A tyrosine stands on a helix near the target's N-terminus, with leucines and lysines for neighbours and several loops close by. The target is a protein tyrosine phosphatase family protein from Gammaproteobacteria, possibly one domain of it, and the binder is a 64-residue minibinder. Every structure and outcome here comes from a model's prediction, and none from an experiment.

Target sequence: MATLRTQRTKLFYLLSKLGRWSPFHRRARDLQNIFNYLPIHPDFASSGQPTESQFHLIKAQGFTTVINLAPHHAENALADEAGLLAKLGLNYHHIPVDFKHPTETDFAQFTQAMQTKPGKVWLHCAANMRASAFVFRYRREQLGEPLEICLQDLHRIWEPYGVWAEFIRPALALKN

Starting binder: NDDDGEFFTKKETASFFAAGGRFYRAKKAGDVAEQQRVVAEFEAKWKPANPDLYNVFLLLVKLL

In silico complex, binder last:
Amino acid sequence: MATLRTQRTKLFYLLSKLGRWSPFHRRARDLQNIFNYLPIHPDFASSGQPTESQFHLIKAQGFTTVINLAPHHAENALADEAGLLAKLGLNYHHIPVDFKHPTETDFAQFTQAMQTKPGKVWLHCAANMRASAFVFRYRREQLGEPLEICLQDLHRIWEPYGVWAEFIRPALALKN
Amino acid sequence: NDDDGEFFTKKETASFFAAGGRFYRAKKAGDVAEQQRVVAEFEAKWKPANPDLYNVFLLLVKLL
């Protein structure tokens, strides 16, 4: 059974498919209105799928790199995110992660992108479930940040289950 | 490209949106009996088959 936090993420993922026809639709005035926005550091944030207009806001806020972990066929995906980001002059890394089977290769590709001096990074997937789990591992394993802080941020999005509980388990076990 | 990255099937998603739309319209009309019928029908259809979908629907109802 999913926790309330996970249920909220699933609900707002479904609603994100409606776009402007959703009764909860919000215009993108601030980054915090981007679906499941999670501020991590001044130069690093994660979210669910941004809209086209929200990518203009992301650019305007000084982000230089976008990393997308969603598969191409996610139902709230943009038609041509790569083309949009190229026109905006943003560096784009698409690492499609199968929600049912995240891999260590997927995670290694993400850490490589983070190691190439990417500037200010916006990480996203469809609903921030993949992205927030990747952020949790990165902060624990690569940045050495304390468990309580990293876990608190992850749990603002969801409590990972199944293969995702396994995916984060080594990072959970690390000592502060 | 089947349900990769999707929490619910296309059938579940369509049923969710149909029920959500009915509930929303009933709420705007002040039709409490229809609101209750929508929830009861969705419960009967989905609570045994996919409790996660049912619980997500209840959360929608609380927010609308």

Each mutant is made from, and compared with, the reference: the best design so far, beginning with the starting binder.

## E6K and L64F

The binder's loop residue E6 hydrogen-bonds to target Y13 and the E75 backbone, and forms a salt bridge with K17. Its terminal L64 rests on target P23 and F24. Does E6K with L64F improve predicted binding?

No, it is a regression, and the model finds no reliable pose. Reversing the charge beside target K17 may hurt, though L64F could share the blame.

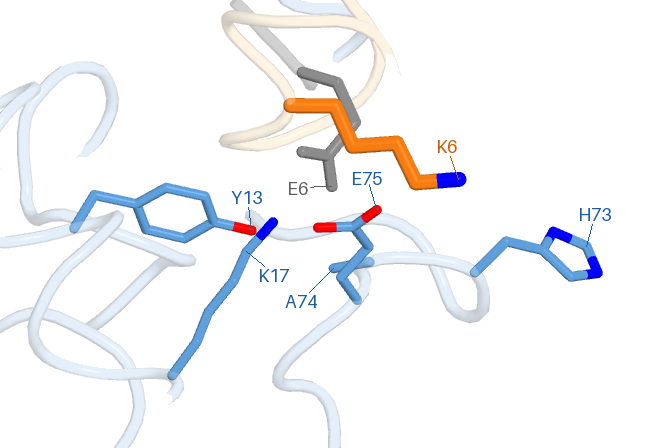
E6K near target Y13, K17 and E75, with the old side chain gray, the new one orange and target residues blue. Only one of the repeated predictions is pictured each time, with dashes for its possible hydrogen bonds; a bond that most other predictions lack is treated as absent in the text.

## N55S

N55, in the binder's third helix, only grazes target M1 and Q7. What does N55S do to predicted affinity?

It leaves it about unchanged. Serine still brushes Q7, while binder D4 loses a hydrogen bond to target H73 and binder V56 leaves target K10. Position 55 seems peripheral, and the reference stays.

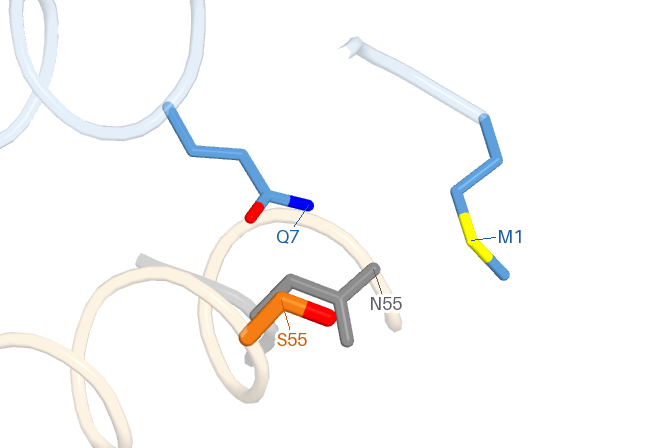
N55S beside target M1 and Q7.

## F16Y and L59Q

F16, in the binder's first helix, lies against target L11 and L14. L59, in the third, sits among target L4, Q7, R8 and L11. With F16Y and L59Q, does predicted binding go down?

Yes, it drops, and the placement becomes uncertain. Both mutations bring polar groups to a leucine-rich surface, which probably offers little in return for the water they shed.

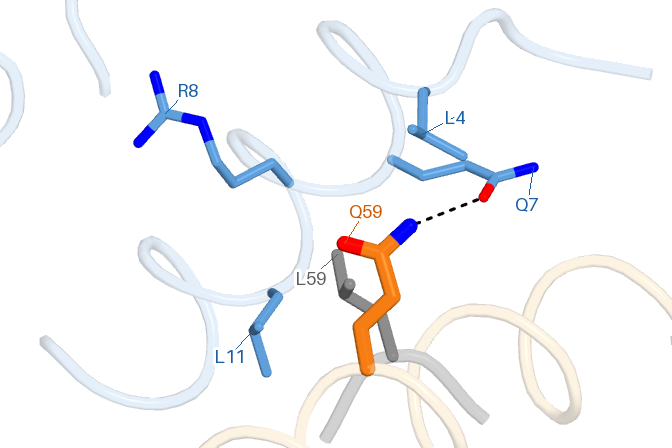
L59Q among target L4, Q7, R8 and L11.

## F17R, L59F and L64W

Binder F17, in the first helix, covers target L14 and L18. L59 meets the target helix around Q7, and L64 meets P23 and F24. Are F17R, L59F and L64W bad news for predicted binding?

Yes, very bad news, with no dependable pose. A charge against leucines and two bulkier side chains are all plausible causes, and this mutant cannot separate them.

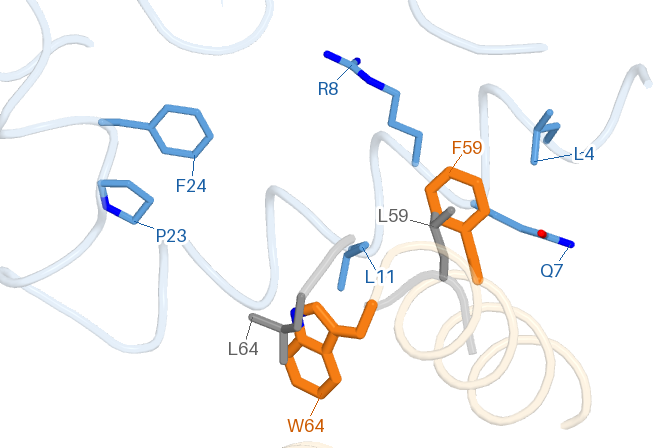
L59F and L64W with target L4, Q7, R8, L11, P23 and F24.

## F16L and F17Y

Together, the binder's F16 and F17 span target L11, L14 and L18. Is F16L with F17Y a predicted improvement?

No, it is a step back, and the model cannot settle on a complex. Leucine may cover less of the patch than a ring does, while tyrosine adds a hydroxyl that needs a partner. Either might matter.

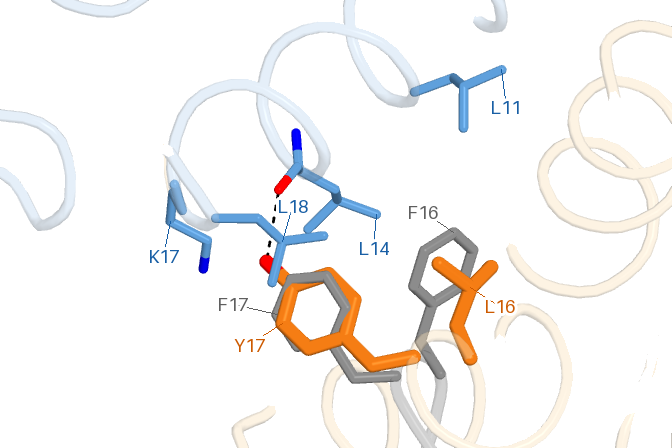
F16L and F17Y near target L11, L14, K17 and L18.

## N1H and F8A

Binder N1 has no lasting contact, while F8, in the same loop, leans on target K10 and L14. What do N1H and F8A do to predicted affinity?

They lower it sharply, leaving the pose in doubt. F8A is the likelier cause, since a methyl group cannot replace a ring lying across a leucine and a lysine's hydrocarbon stem.

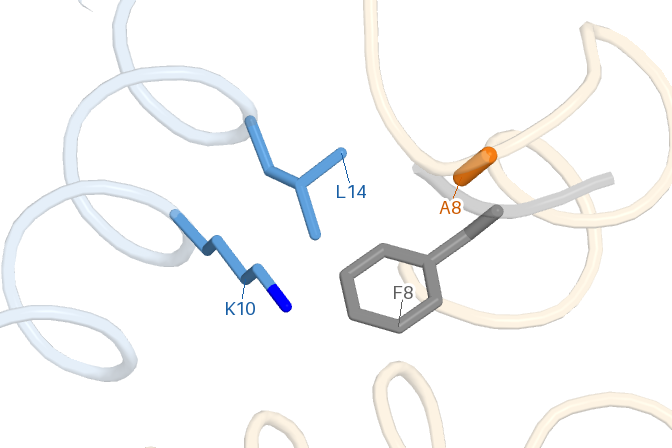
F8A beside target K10 and L14.

## L60I

L60, in the binder's third helix, touches target L11 and F24. If L60I is introduced, does predicted binding go down?

Yes, it falls, and no trustworthy pose emerges. This mutation stands alone and preserves size and hydrophobicity, so shape is the likely issue. Isoleucine branches nearer the backbone, which may suit both the helix and the contact less well.

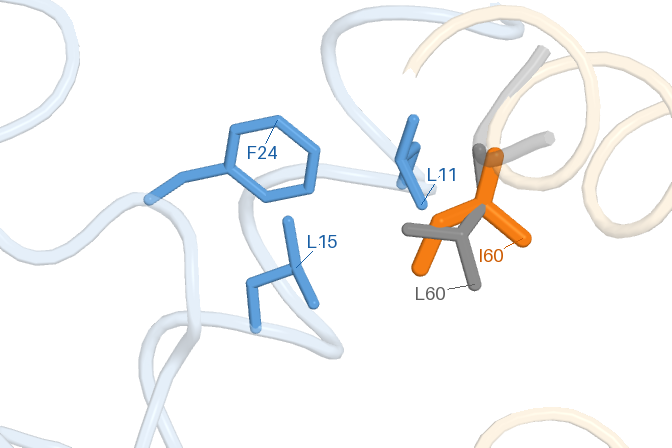
L60I near target L11, L15 and F24.

## K10V and D52H

The binder's K10, in its first helix, barely reaches target E75. Its D52, in the third, forms a salt bridge with the target's own K10 and hydrogen-bonds to the A2 backbone. Are K10V and D52H bad news for modelled binding?

Yes, the loss is large and the pose unresolved. Giving up the acid that pairs with the target's lysine is a reasonable explanation, although valine may also unsettle the binder's helix.

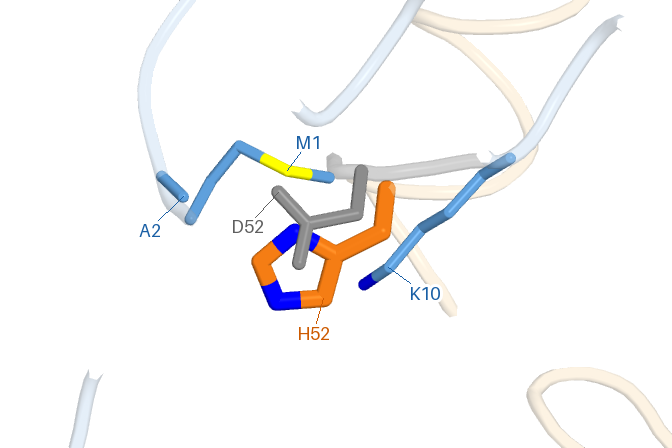
D52H near target M1, A2 and K10.

## N1I and L63F

Binder N1 makes no steady contact, and L63, in the tail, nestles against target F12 and F24. Does N1I with L63F improve predicted binding?

No, it does worse, without a convincing pose. Aromatic neighbours do not guarantee room for another ring, so crowding at 63 is possible, though untested on its own.

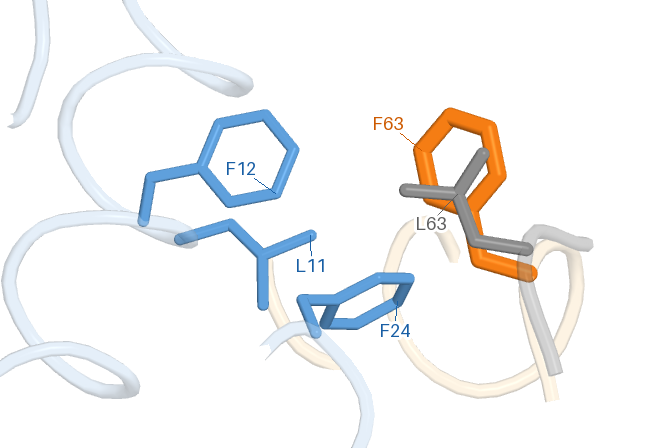
L63F beside target L11, F12 and F24.

## E6I and L64K

Binder E6 makes its polar contacts with target Y13, K17 and E75, and L64 lies on P23 and F24. What do E6I and L64K do to expected affinity?

They lower it, and the model is unsure where the binder sits. Isoleucine cannot supply glutamate's salt bridge or side-chain hydrogen bonds, which may leave that polar spot unserved. The lysine's share is unknown.

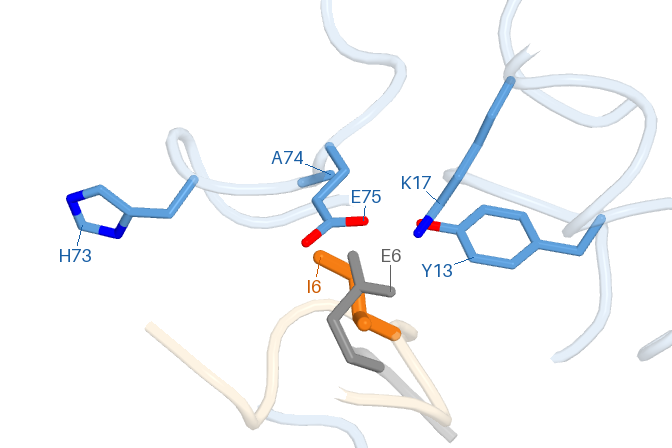
E6I near target Y13, K17 and E75.

## F17G and L59D

Binder F17 covers target L14 and L18, while L59 reaches L4, Q7, R8 and L11. With F17G and L59D, does predicted binding go down?

Yes, it declines, and no clear pose remains. Glycine removes the ring and tends to loosen helices. Aspartate could in principle pair with target R8, but probably makes a poor neighbour for the leucines.

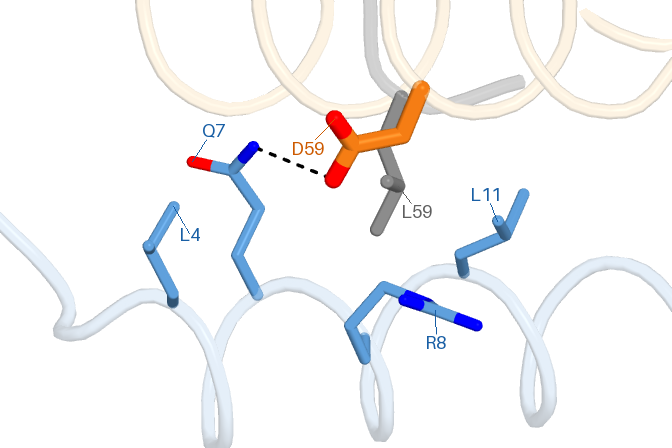
L59D among target L4, Q7, R8 and L11.

## F17Y and D52E

Binder F17 rests on target L14 and L18, and D52 links to target K10 and the A2 backbone. Are F17Y and D52E bad news for predicted binding?

No, they are good news, and this mutant becomes the reference. Y17 keeps both leucine contacts and adds a hydrogen bond to the L14 backbone. The longer E52 gives up A2 but keeps the salt bridge and now lies along target K10, which binder V56 releases. Binder D4 also loses its bond to target H73.

Both mutations preserve the old chemistry while adding a contact, which may explain the gain. Neither earns sole credit, especially as F17Y fared worse alongside F16L.

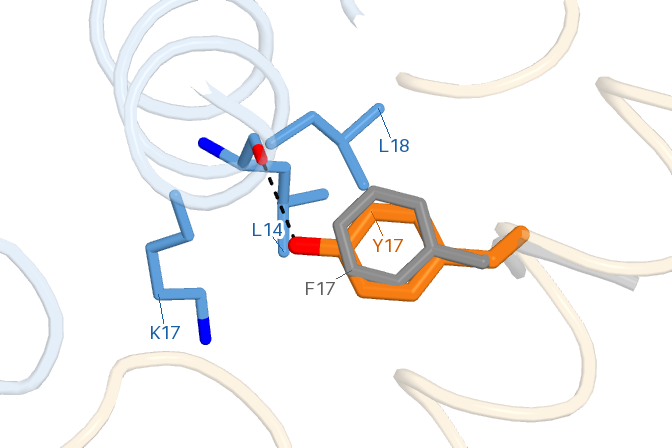
F17Y near target L14, K17 and L18.

## F7Q and F16W

The binder's loop residue F7 sits among target K10, Y13, F99 and M129, and F16 lies on L11 and L14. Does F7Q with F16W improve predicted binding?

No, it is a large regression with no credible pose. Glutamine probably fills F7's largely hydrophobic niche poorly, and tryptophan may be too large at 16.

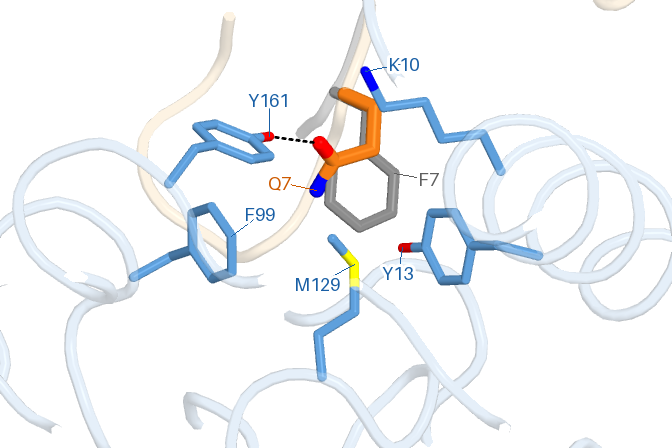
F7Q among target K10, Y13, F99, M129 and Y161.

## K47G, P48E and L63A

K47 and P48, in the binder's second helix, have no regular contact with the target, whereas L63 meets target F12 and F24. What do K47G, P48E and L63A do to predicted affinity?

They lower it. A63 keeps F24 but loses F12, and binder F16 slips off target L11, although binder L60 gains contact with F24. Thinner hydrophobic packing is a likely cause. Positions 47 and 48 still make no steady contact, but could affect the fold.

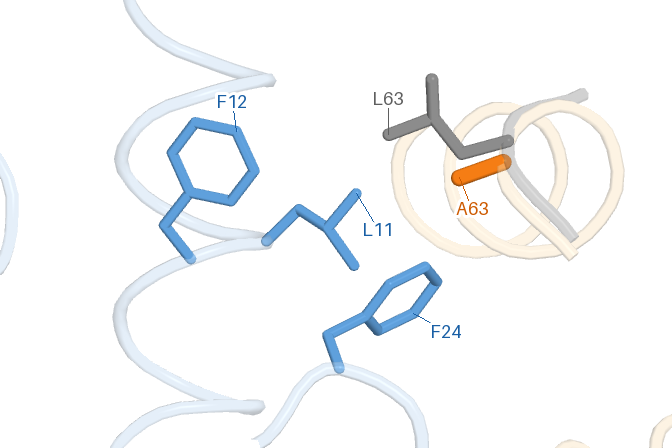
L63A beside target L11, F12 and F24.

## G5D and Y24L

The binder's loop residue G5 just brushes target F99, and Y24, in the first helix, rests on target P23. With G5D and Y24L, does predicted binding go down?

No, it goes up, and both mutations are carried forward. D5 takes over E6's hydrogen bond to target Y13 and salt bridge with K17, despite lying near acidic E75. Binder E6 now reaches target A126 and pairs with R130, V56 regains target K10, and L24 hardly meets P23. Engaging both basic residues may be the advantage, though Y24L could contribute.

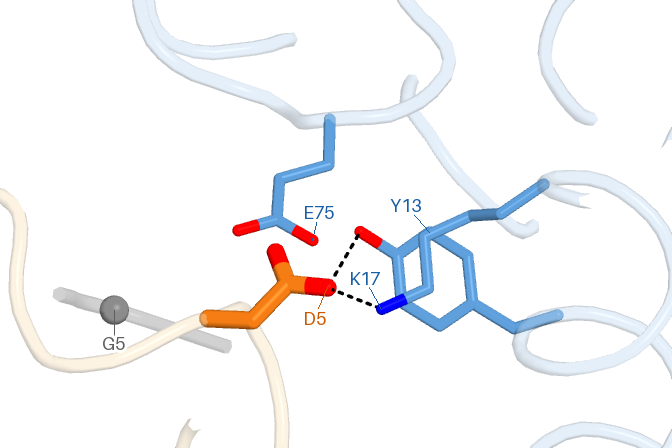
G5D near target Y13, K17 and E75, with the old binder laid onto the new pose.

## D5L, E6R and L64R

Binder D5 now engages target Y13 and K17, E6 touches Y13 and A126 and pairs with R130, and L64 lies on P23 and F24. Are D5L, E6R and L64R bad news for predicted binding?

No, they are very good news, and all three enter the reference. The pose shifts. L5 tucks against target Y13, F99 and A126, while binder D3 inherits the bonds to Y13 and K17. R6 sits near the like-charged target K100, and R64 has no steady partner. Binder F8 and V56 leave target K10, and L59 leaves L11.

The loop apparently gains a hydrophobic anchor while keeping an acid at K17. That handover could explain why losing the acid at 6 is tolerated here, unlike in the E6K and E6I mutants, but no mutation is isolated.

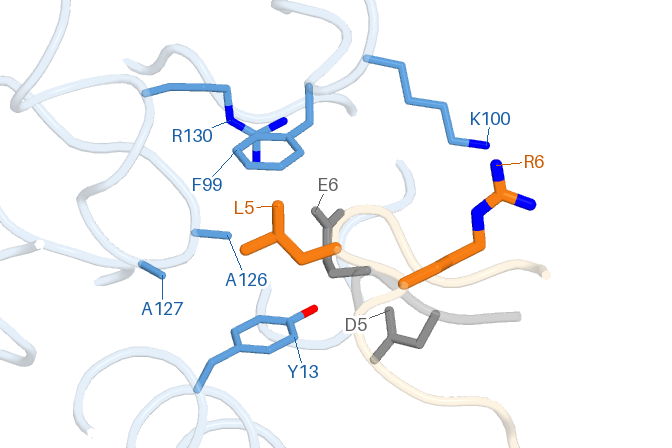
D5L and E6R near target Y13, F99, K100, A126 and R130, with the old binder laid onto the new pose.

## V56L

V56, in the binder's third helix, touches target Q7 and L11. Is V56L a predicted improvement?

No, it is a regression. Leucine adds target K10 to those contacts, and binder L24, L59 and L60 gain target P23, L11 and F24 respectively. However, binder E52 stops lying along target K10. The larger side chain may displace it, but the contacts do not clearly explain the result.

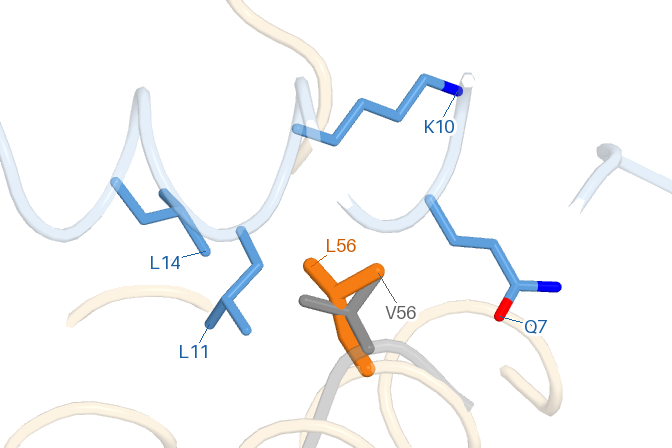
V56L beside target Q7, K10, L11 and L14.

## R6Q

The binder's R6 lies close to target K100, positive charge beside positive charge. What does R6Q do to predicted affinity?

It raises it, and this mutant becomes the reference. Q6 only skims K100, and binder P51 picks up target M1. With just one mutation involved, relief of charge repulsion is the simplest inference.

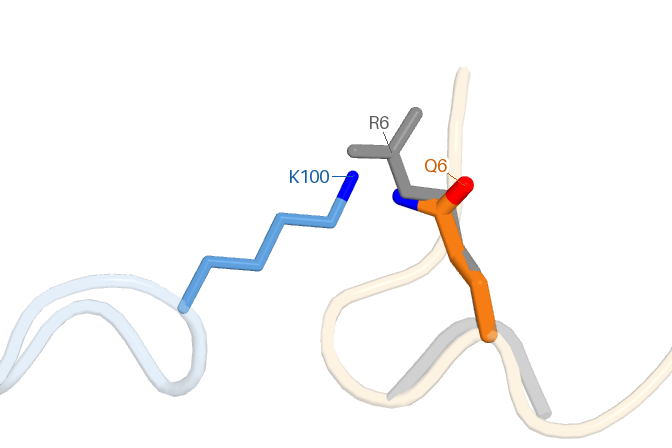
R6Q beside target K100.

## N1Q and L5N

Binder N1 grazes target E75, and L5 fits against target Y13, F99 and A126. With N1Q and L5N, does predicted binding go down?

Yes, steeply. Q1 merely brushes target H73. N5 keeps Y13 and A126 and hydrogen-bonds to R130, but loses F99. Binder D3 also loses its packing on target Y13 and salt bridge with K17, and D4 leaves target P71. L5N is the likelier cause: one hydrogen bond seems a poor trade for a leucine that may steady the whole loop.

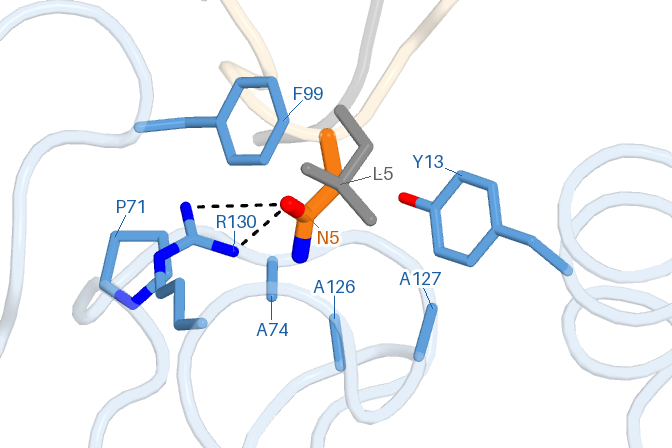
L5N among target Y13, F99, A126 and R130.

## What does this target want from a binder?

The best design is the R6Q mutant, which differs from the start by G5L, E6Q, F17Y, Y24L, D52E and L64R. It is predicted to bind far better, with a confidently modelled interface.

Its sequence: NDDDLQFFTKKETASFYAAGGRFLRAKKAGDVAEQQRVVAEFEAKWKPANPELYNVFLLLVKLR

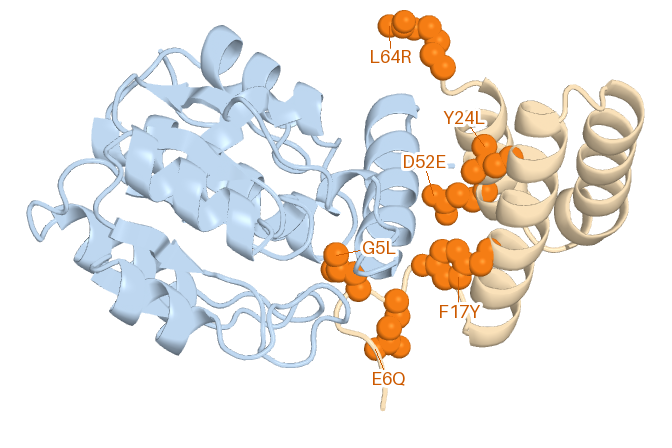
The whole final complex, with the target pale blue, the binder pale orange and side chains that differ from the start as orange spheres.

The predictions favor a binder loop that surrounds target Y13 with both acidic and hydrophobic side chains. Binder D3 bonds to Y13 and K17, and D4 pairs with target R130. Leucine at 5 meets target F99 and A126, while phenylalanines at 7 and 8 cover M129 and L14. In this pose, position 6 does better neutral than positive beside target K100.

Along the target's helix, they favor rings on the leucines: binder F16 on L11 and L14, and Y17 on L14 and L18. An acid at 52 pairs with target K10. Binder V56, L59, L60 and L63 supply aliphatic packing from target L4 to F12. Position 55 tolerates serine, and 64 need not keep a contact.

The predictions argue against even the modest reshaping of V56L or L60I. Less directly, since those mutations came in combinations, they discourage stripping the binder's rings, making 59 polar or bulky, resizing 63, removing the acid at 52, or replacing the leucine at 5 with asparagine.